A binder at this site has to cover exposed nonpolar side chains, including a tryptophan, an isoleucine and prolines, while accommodating the glutamate and lysines that lie among them. The surface spans a helix, a loop and nearby strands of a bacterial DUF4359 domain-containing protein, and the binder is a nanobody. All structures and binding changes described here are computational predictions, not observations.

Target sequence: MLAIALGGLVLAATAAEASSPDAWAKHEKEVISSCLKTSGLRNAQPVGKIVNFADDVGYDALLVRGNYPQAQMNNQVGQSLCLFNRKTRKAYTSEANQLKQPSTQSSQR

Starting nanobody: QVQLQESGGGLVQAGGSLRLSCAASAADAIFVKMGWYRQAPGKERAAAAAAFWSGKTFAADSVKGRFTISRDNAKNTVYLQMNSLKPEDTAVYYCAAYDLDSDEDNYWGQGTQVTVSS

In silico complex, binder last:
Amino acid sequence: MLAIALGGLVLAATAAEASSPDAWAKHEKEVISSCLKTSGLRNAQPVGKIVNFADDVGYDALLVRGNYPQAQMNNQVGQSLCLFNRKTRKAYTSEANQLKQPSTQSSQR
Amino acid sequence: QVQLQESGGGLVQAGGSLRLSCAASAADAIFVKMGWYRQAPGKERAAAAAAFWSGKTFAADSVKGRFTISRDNAKNTVYLQMNSLKPEDTAVYYCAAYDLDSDEDNYWGQGTQVTVSS
Repeated sequence: MLAIALGGLVLAATAAEASSPDAWAKHEKEVISSCLKTSGLRNAQPVGKIVNFADDVGYDALLVRGNYPQAQMNNQVGQSLCLFNRKTRKAYTSEANQLKQPSTQSSQR
Repeated sequence: QVQLQESGGGLVQAGGSLRLSCAASAADAIFVKMGWYRQAPGKERAAAAAAFWSGKTFAADSVKGRFTISRDNAKNTVYLQMNSLKPEDTAVYYCAAYDLDSDEDNYWGQGTQVTVSS
């Protein structure tokens, strides 16, 4: 009767613990930290908020901005989109200079 | 070197309101969590509310519905709107921040006294 679908219970317990403040802190730190590191940008900073996709997609998305580290780039600004897989805990980034963060004002010149 | 500066504490009658603010001095720091702990006389310090970089918030059961936490990531500042205050809310309120690069304890402010008279 202690139906130890322990595999399932472990997953459910993990999800339940992710709702506590400490579990959220660890999760968000991991998402941001992994995305900044994987971007390879110097002085990398998150841009905007983490976008949490539904569990059946299972990714968090984060835009990252920083400076290219190569000397020939002369500190030019770069932007990457990061996808963080919630199951594998791995981050993947791709250059995304075309993506714009939502802005309250656009400059038309 | 992070410094947290609280403001907004004071003396207020039961049923009243206060708004606490806490600004972090580090312009480029990323604080995954910022929040408020409180310590009443003779009690251990306990979490009151927290706000995460994502906008997710948590509040202790004893303050839910009365306290609202918010933050401004660009200013590294967290706010606590405290409504319907009770004498039991009397405590020193400490700002705390958890930065991206550390698994260590929170950075702490020096605390601000909130006193709720009956």

Numbering runs sequentially along each chain and follows no antibody scheme. Each variant is built from, and compared with, the parent, meaning the best design so far.

Q: What does L100E do in CDR3?

A: It is predicted to be strongly deleterious. The parent's leucine rests against target K29, I32 and S33, and with glutamate no reliable binding pose emerges. A carboxylate probably suits the nonpolar isoleucine poorly, despite the lysine nearby.

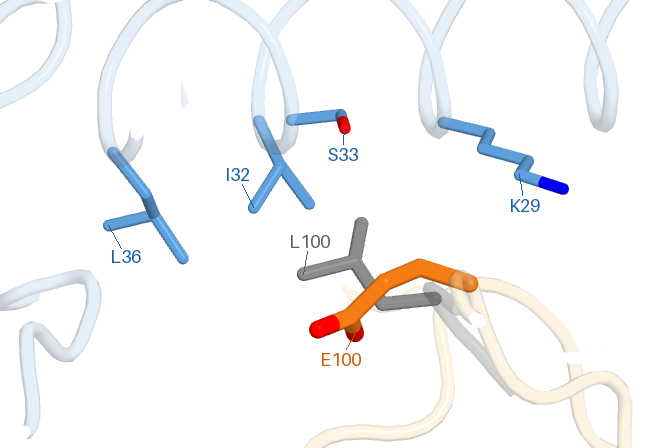
L100E overlaid on the parent's pose, with the old side chain gray, the new one orange and target K29, I32, S33 and L36 blue. The close-ups each come from a single predicted structure, whose polar contacts are dashed; some don't hold up in repeat predictions, and the text doesn't count them.

Q: How do V32N in CDR1 and F58L in CDR2 fare together?

A: The prediction is strongly deleterious. Binder V32 lies against target A25, E28 and K29, while binder F58 covers target S19, S20, P21 and W24. The variant cannot be placed reliably, and either added polarity or the lost ring could be responsible.

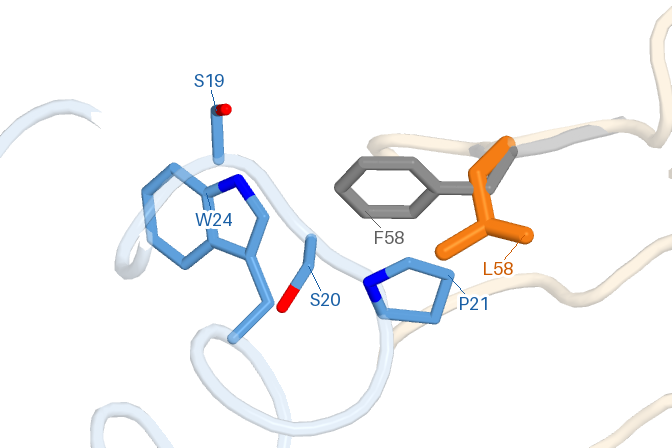
F58L overlaid on the parent's pose, near target S19, S20, P21 and W24.

Q: What if F58L is paired with F52Y instead?

A: This CDR2 pair is also predicted to be strongly deleterious, leaving the pose uncertain. Binder F52 fits against target P21, W24, A25 and E28, where a hydroxyl might lack room. F58L is common to both pairs, but neither isolates it.

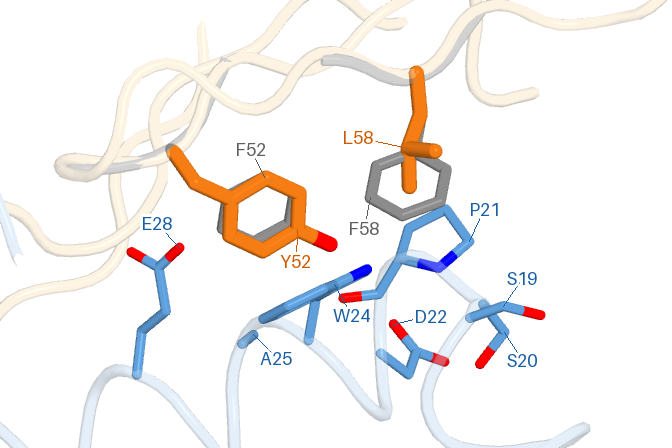
F52Y and F58L overlaid on the parent's pose, near target P21, W24, A25 and E28.

Q: What is the effect of I30Y in CDR1?

A: A strongly deleterious effect is predicted. The binder's isoleucine reaches target I32 on the helix and Q45 and P46 on the loop. Tyrosine may be too bulky for this junction, though there is no dependable pose to confirm that.

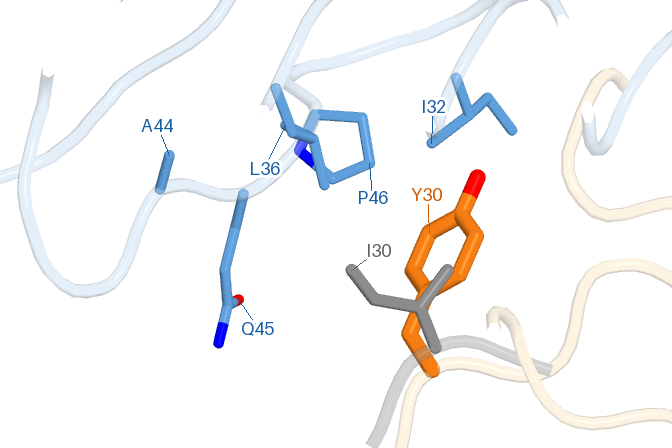
I30Y beside target I32, Q45 and P46.

Q: How does L100F compare with the parent?

A: It is predicted to be strongly deleterious, with no well-defined complex. Phenylalanine keeps the position nonpolar, so hydrophobicity alone seems insufficient to replace leucine's fit against target K29, I32 and S33.

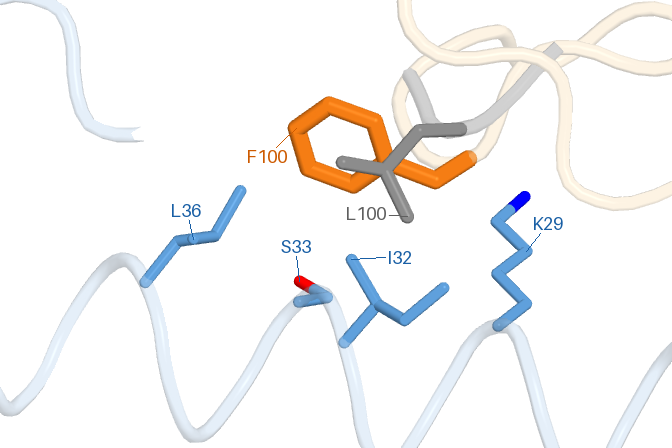
L100F beside target K29, I32, S33 and L36.

Q: What happens with W53H in CDR2?

A: The substitution is predicted to be beneficial, and this variant becomes the parent. Histidine keeps the backbone hydrogen bond to target E28 and the packing against target I32 and P46. It gives up tryptophan's hydrogen bond to the target G48 backbone and gains contact with target K49. The smaller ring may settle more easily between helix and loop.

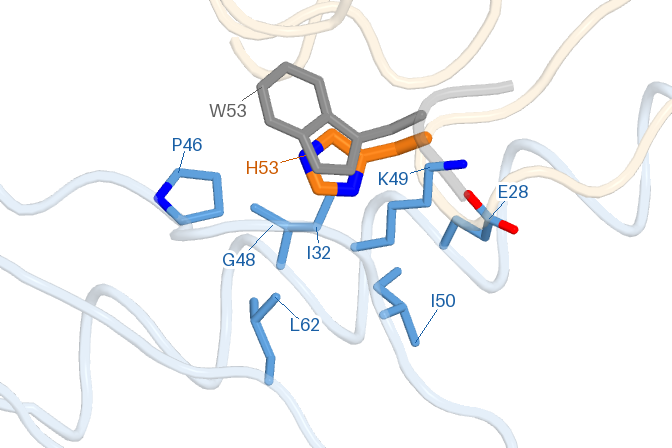
W53H among target E28, I32, P46, G48 and K49.

Q: What about the reversion H53W together with L100D?

A: The pair is predicted to be strongly deleterious and has no reliable pose. It undoes the previous gain and puts a charge where leucine meets target K29 and I32. That echoes L100E, although aspartate's share of the loss is unknown.

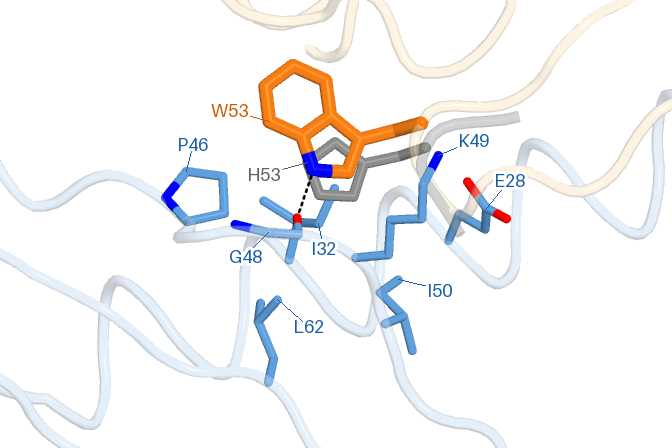
H53W among target E28, I32, P46, G48 and K49.

Q: What does Y98Q change in CDR3?

A: It is predicted to be beneficial and is carried forward. Tyrosine lies against target A25 and K29, whereas glutamine hydrogen bonds to that lysine. Binder H53 also gains a hydrogen bond to the target I50 backbone, and the backbone of binder D103 gains one to target K29. A flexible amide plausibly complements the charged lysine better than a ring does.

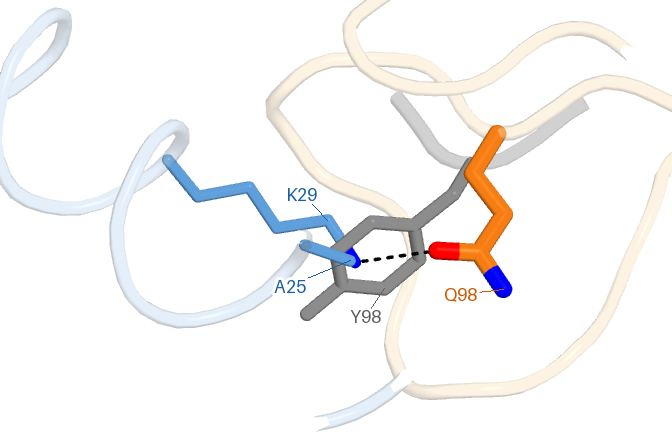
Y98Q beside target A25 and K29.

Q: How do the CDR2 neighbours H53F and S54H fare?

A: Together they are predicted to be strongly deleterious, and the binding mode is unresolved. Phenylalanine cannot reproduce histidine's hydrogen bond to the target I50 backbone. Binder S54 bonds to target E28 through backbone and side chain, an arrangement that a larger residue could disturb.

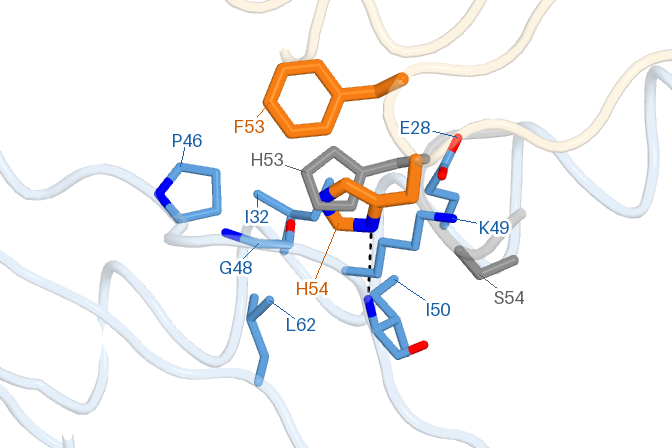
H53F and S54H near target E28, I32, P46 and I50.

Q: What does H53V do alone?

A: It is predicted to be neutral, so the parent keeps histidine. Valine retains the backbone hydrogen bond to target E28 and contacts target I32 and I50, while binder S54 gains a hydrogen bond to target W24. This may offset losing histidine's contacts with target P46, K49 and the I50 backbone. A ring appears dispensable here.

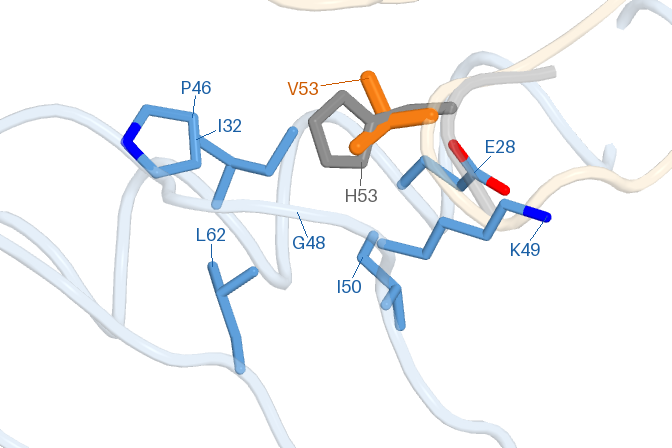
H53V among target E28, I32, P46, K49 and I50.

Q: What follows from I30H in CDR1?

A: The predicted effect is deleterious. Histidine stays against target Q45 and P46 and adds a hydrogen bond to the glutamine, but leaves target I32. Target K29 gains a salt bridge with binder D103 while losing hydrogen bonds to binder Q98 and the D103 backbone. The new polar contacts apparently do not make up for isoleucine's fit.

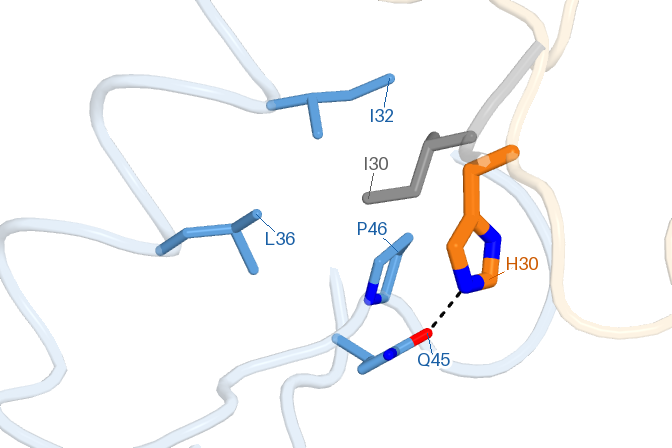
I30H beside target I32, Q45 and P46.

Q: What comes of D28E in CDR1 with D103T in CDR3?

A: The pair is predicted to be beneficial, and both substitutions join the parent. Binder D28 only grazes target Q45, whereas the new glutamate bonds to it through its backbone. Threonine loses aspartate's backbone hydrogen bond to target K29. Binder Q98 also loses its bond to that lysine, and binder I30 leaves target I32. These contacts do not readily explain the gain, and neither substitution can be credited alone.

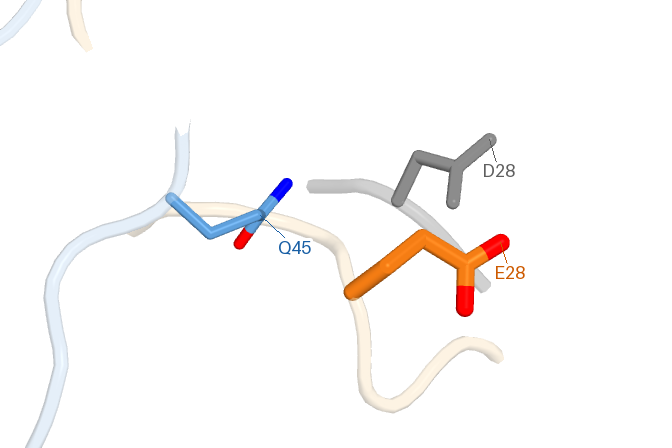
Binder D28E beside target Q45.

Q: How does I30M fare?

A: It is predicted to be strongly deleterious. Methionine keeps target P46 and trades target Q45 for I32. Meanwhile binder V32 loses target A25, and binder H53 loses target I32 and K49. The longer, unbranched chain may unsettle its neighbours, which suggests, with the other replacements here, that isoleucine's shape matters.

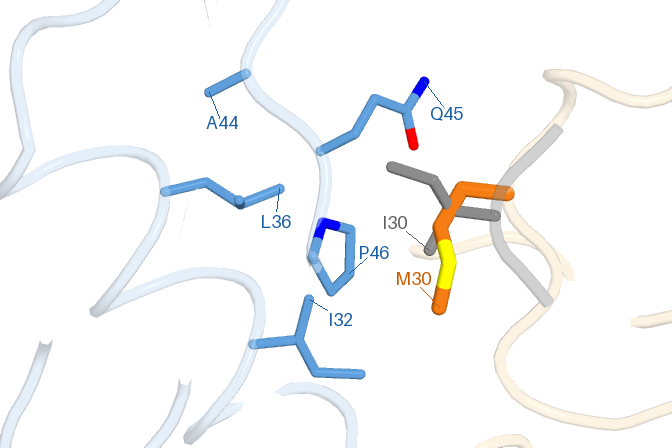
I30M beside target I32, Q45 and P46.

Q: What is the result of L100Y?

A: The prediction is neutral, and leucine stays. Tyrosine leaves target K29 and lies along target I32, S33 and L36. Binder I30 regains target I32, and binder Q98 touches target K29. The contrast with L100F could reflect the hydroxyl or the changed parent, and the contacts do not decide which.

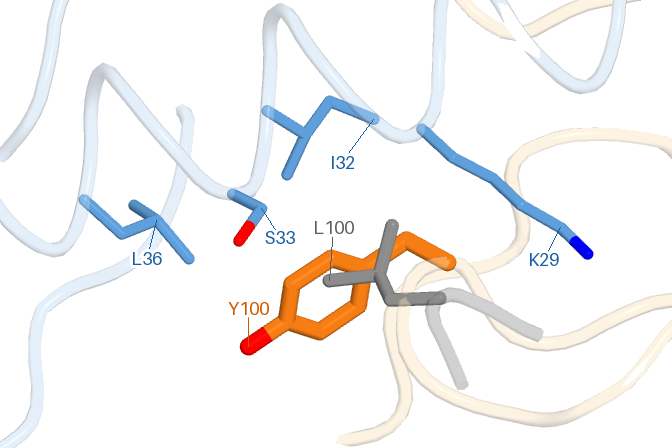
L100Y beside target K29, I32, S33 and L36.

Q: What do F52I and H53Y do in CDR2?

A: They are predicted to be strongly deleterious, with no trustworthy pose. Isoleucine removes the flat ring that meets target P21, W24, A25 and E28, while tyrosine enlarges the side chain facing target K49 and I50. Either could spoil the fit.

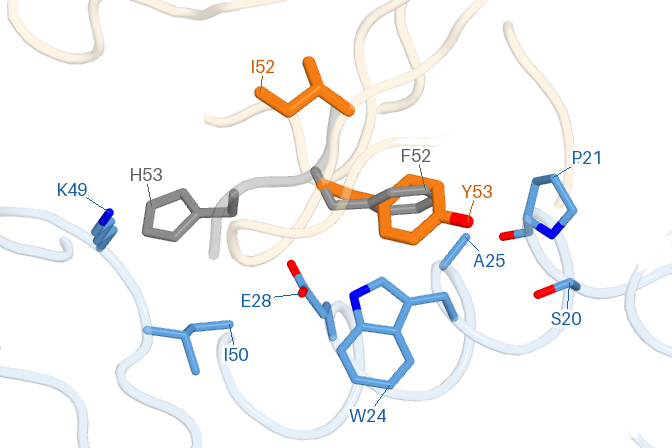
F52I and H53Y overlaid on the parent's pose, near target P21, W24, E28 and I50.

Q: What about S54Y by itself?

A: This substitution is predicted to be strongly deleterious. Serine's hydrogen bonds to target E28 disappear and the nanobody shifts. Tyrosine meets target I32, P46 and I50, bonding backbone to backbone with the last, and binder K33 and Y37 reach target D22. CDR1, however, loses contacts with target Q45 and E28. The large ring probably cannot fit the original arrangement.

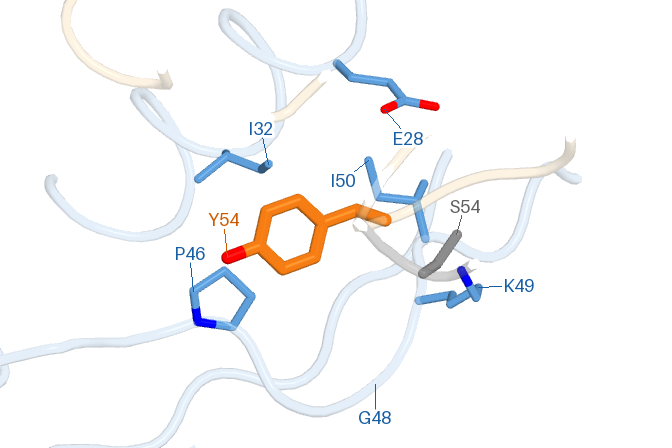
S54Y with the parent overlaid on the variant's pose, near target E28, I32, P46 and I50.

Q: How do S54T and F58Y fare together?

A: Though chemically conservative, the pair is predicted to be strongly deleterious. Threonine preserves the hydrogen bonds to target E28, but tyrosine keeps only target P21, losing S20 and W24. Binder H53 also parts from target K49 and I50. Satisfying the target's glutamate thus seems insufficient without the surrounding packing.

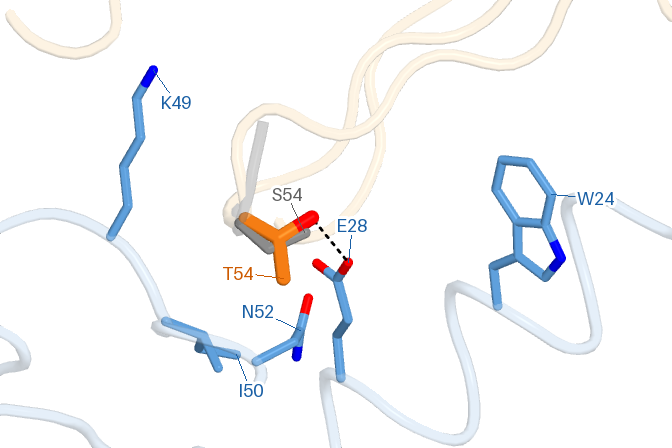
S54T beside target W24, E28, K49 and I50.

Q: What happens with F58K in CDR2 and D99Y in CDR3?

A: A strongly deleterious outcome is predicted, and the variant has no settled pose. Lysine replaces the ring against target S20, P21 and W24 with a flexible, charged chain. Binder D99 only brushes target K29, which makes the lost ring the likelier cause, but the added tyrosine could contribute.

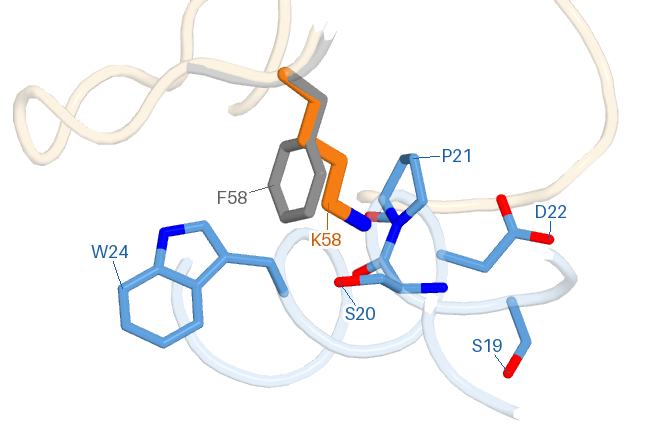
F58K overlaid on the parent's pose, near target S20, P21 and W24.

Q: Which design is best overall?

A: The nanobody carrying D28E, W53H, Y98Q and D103T is predicted to be far better than the start, and its interface is modelled with confidence.

Final nanobody: QVQLQESGGGLVQAGGSLRLSCAASAAEAIFVKMGWYRQAPGKERAAAAAAFHSGKTFAADSVKGRFTISRDNAKNTVYLQMNSLKPEDTAVYYCAAQDLDSTEDNYWGQGTQVTVSS

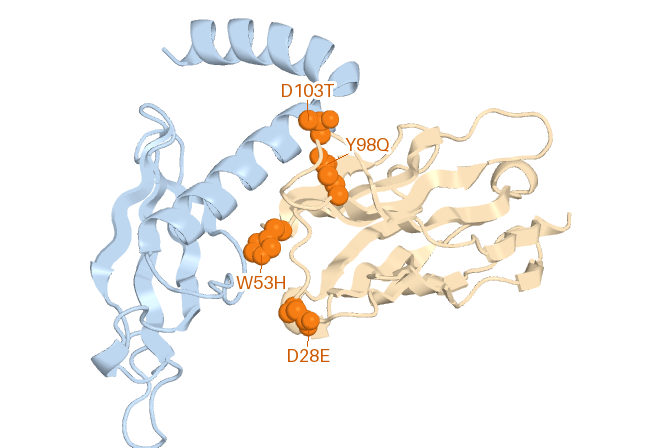
The final complex, with the target pale blue, the binder pale orange and the side chains that differ from the start as orange spheres.

Q: What does this target want from a binder?

A: The predictions favor an interface centred on CDR2. Binder F52 and F58 cover target P21 and W24, and every variant replacing either fares much worse, though always with another substitution present. Binder S54 and the backbone at position 53 hydrogen bond to target E28. Histidine is favored over tryptophan at 53, and valine does about as well as histidine.

Around that core, the predictions favor binder I30 against target Q45 and P46, and retain binder V32 against the helix. Binder position 98 prefers glutamine to tyrosine, and position 100 takes leucine or, in the final background, tyrosine beside target I32. Binder E28 and T103 are supported only as a pair. The changes to avoid in the binder are an acid at 100, a bulky residue at 54, and a ring or methionine at 30. Phenylalanine at 100 is also disfavored, at least in the starting design.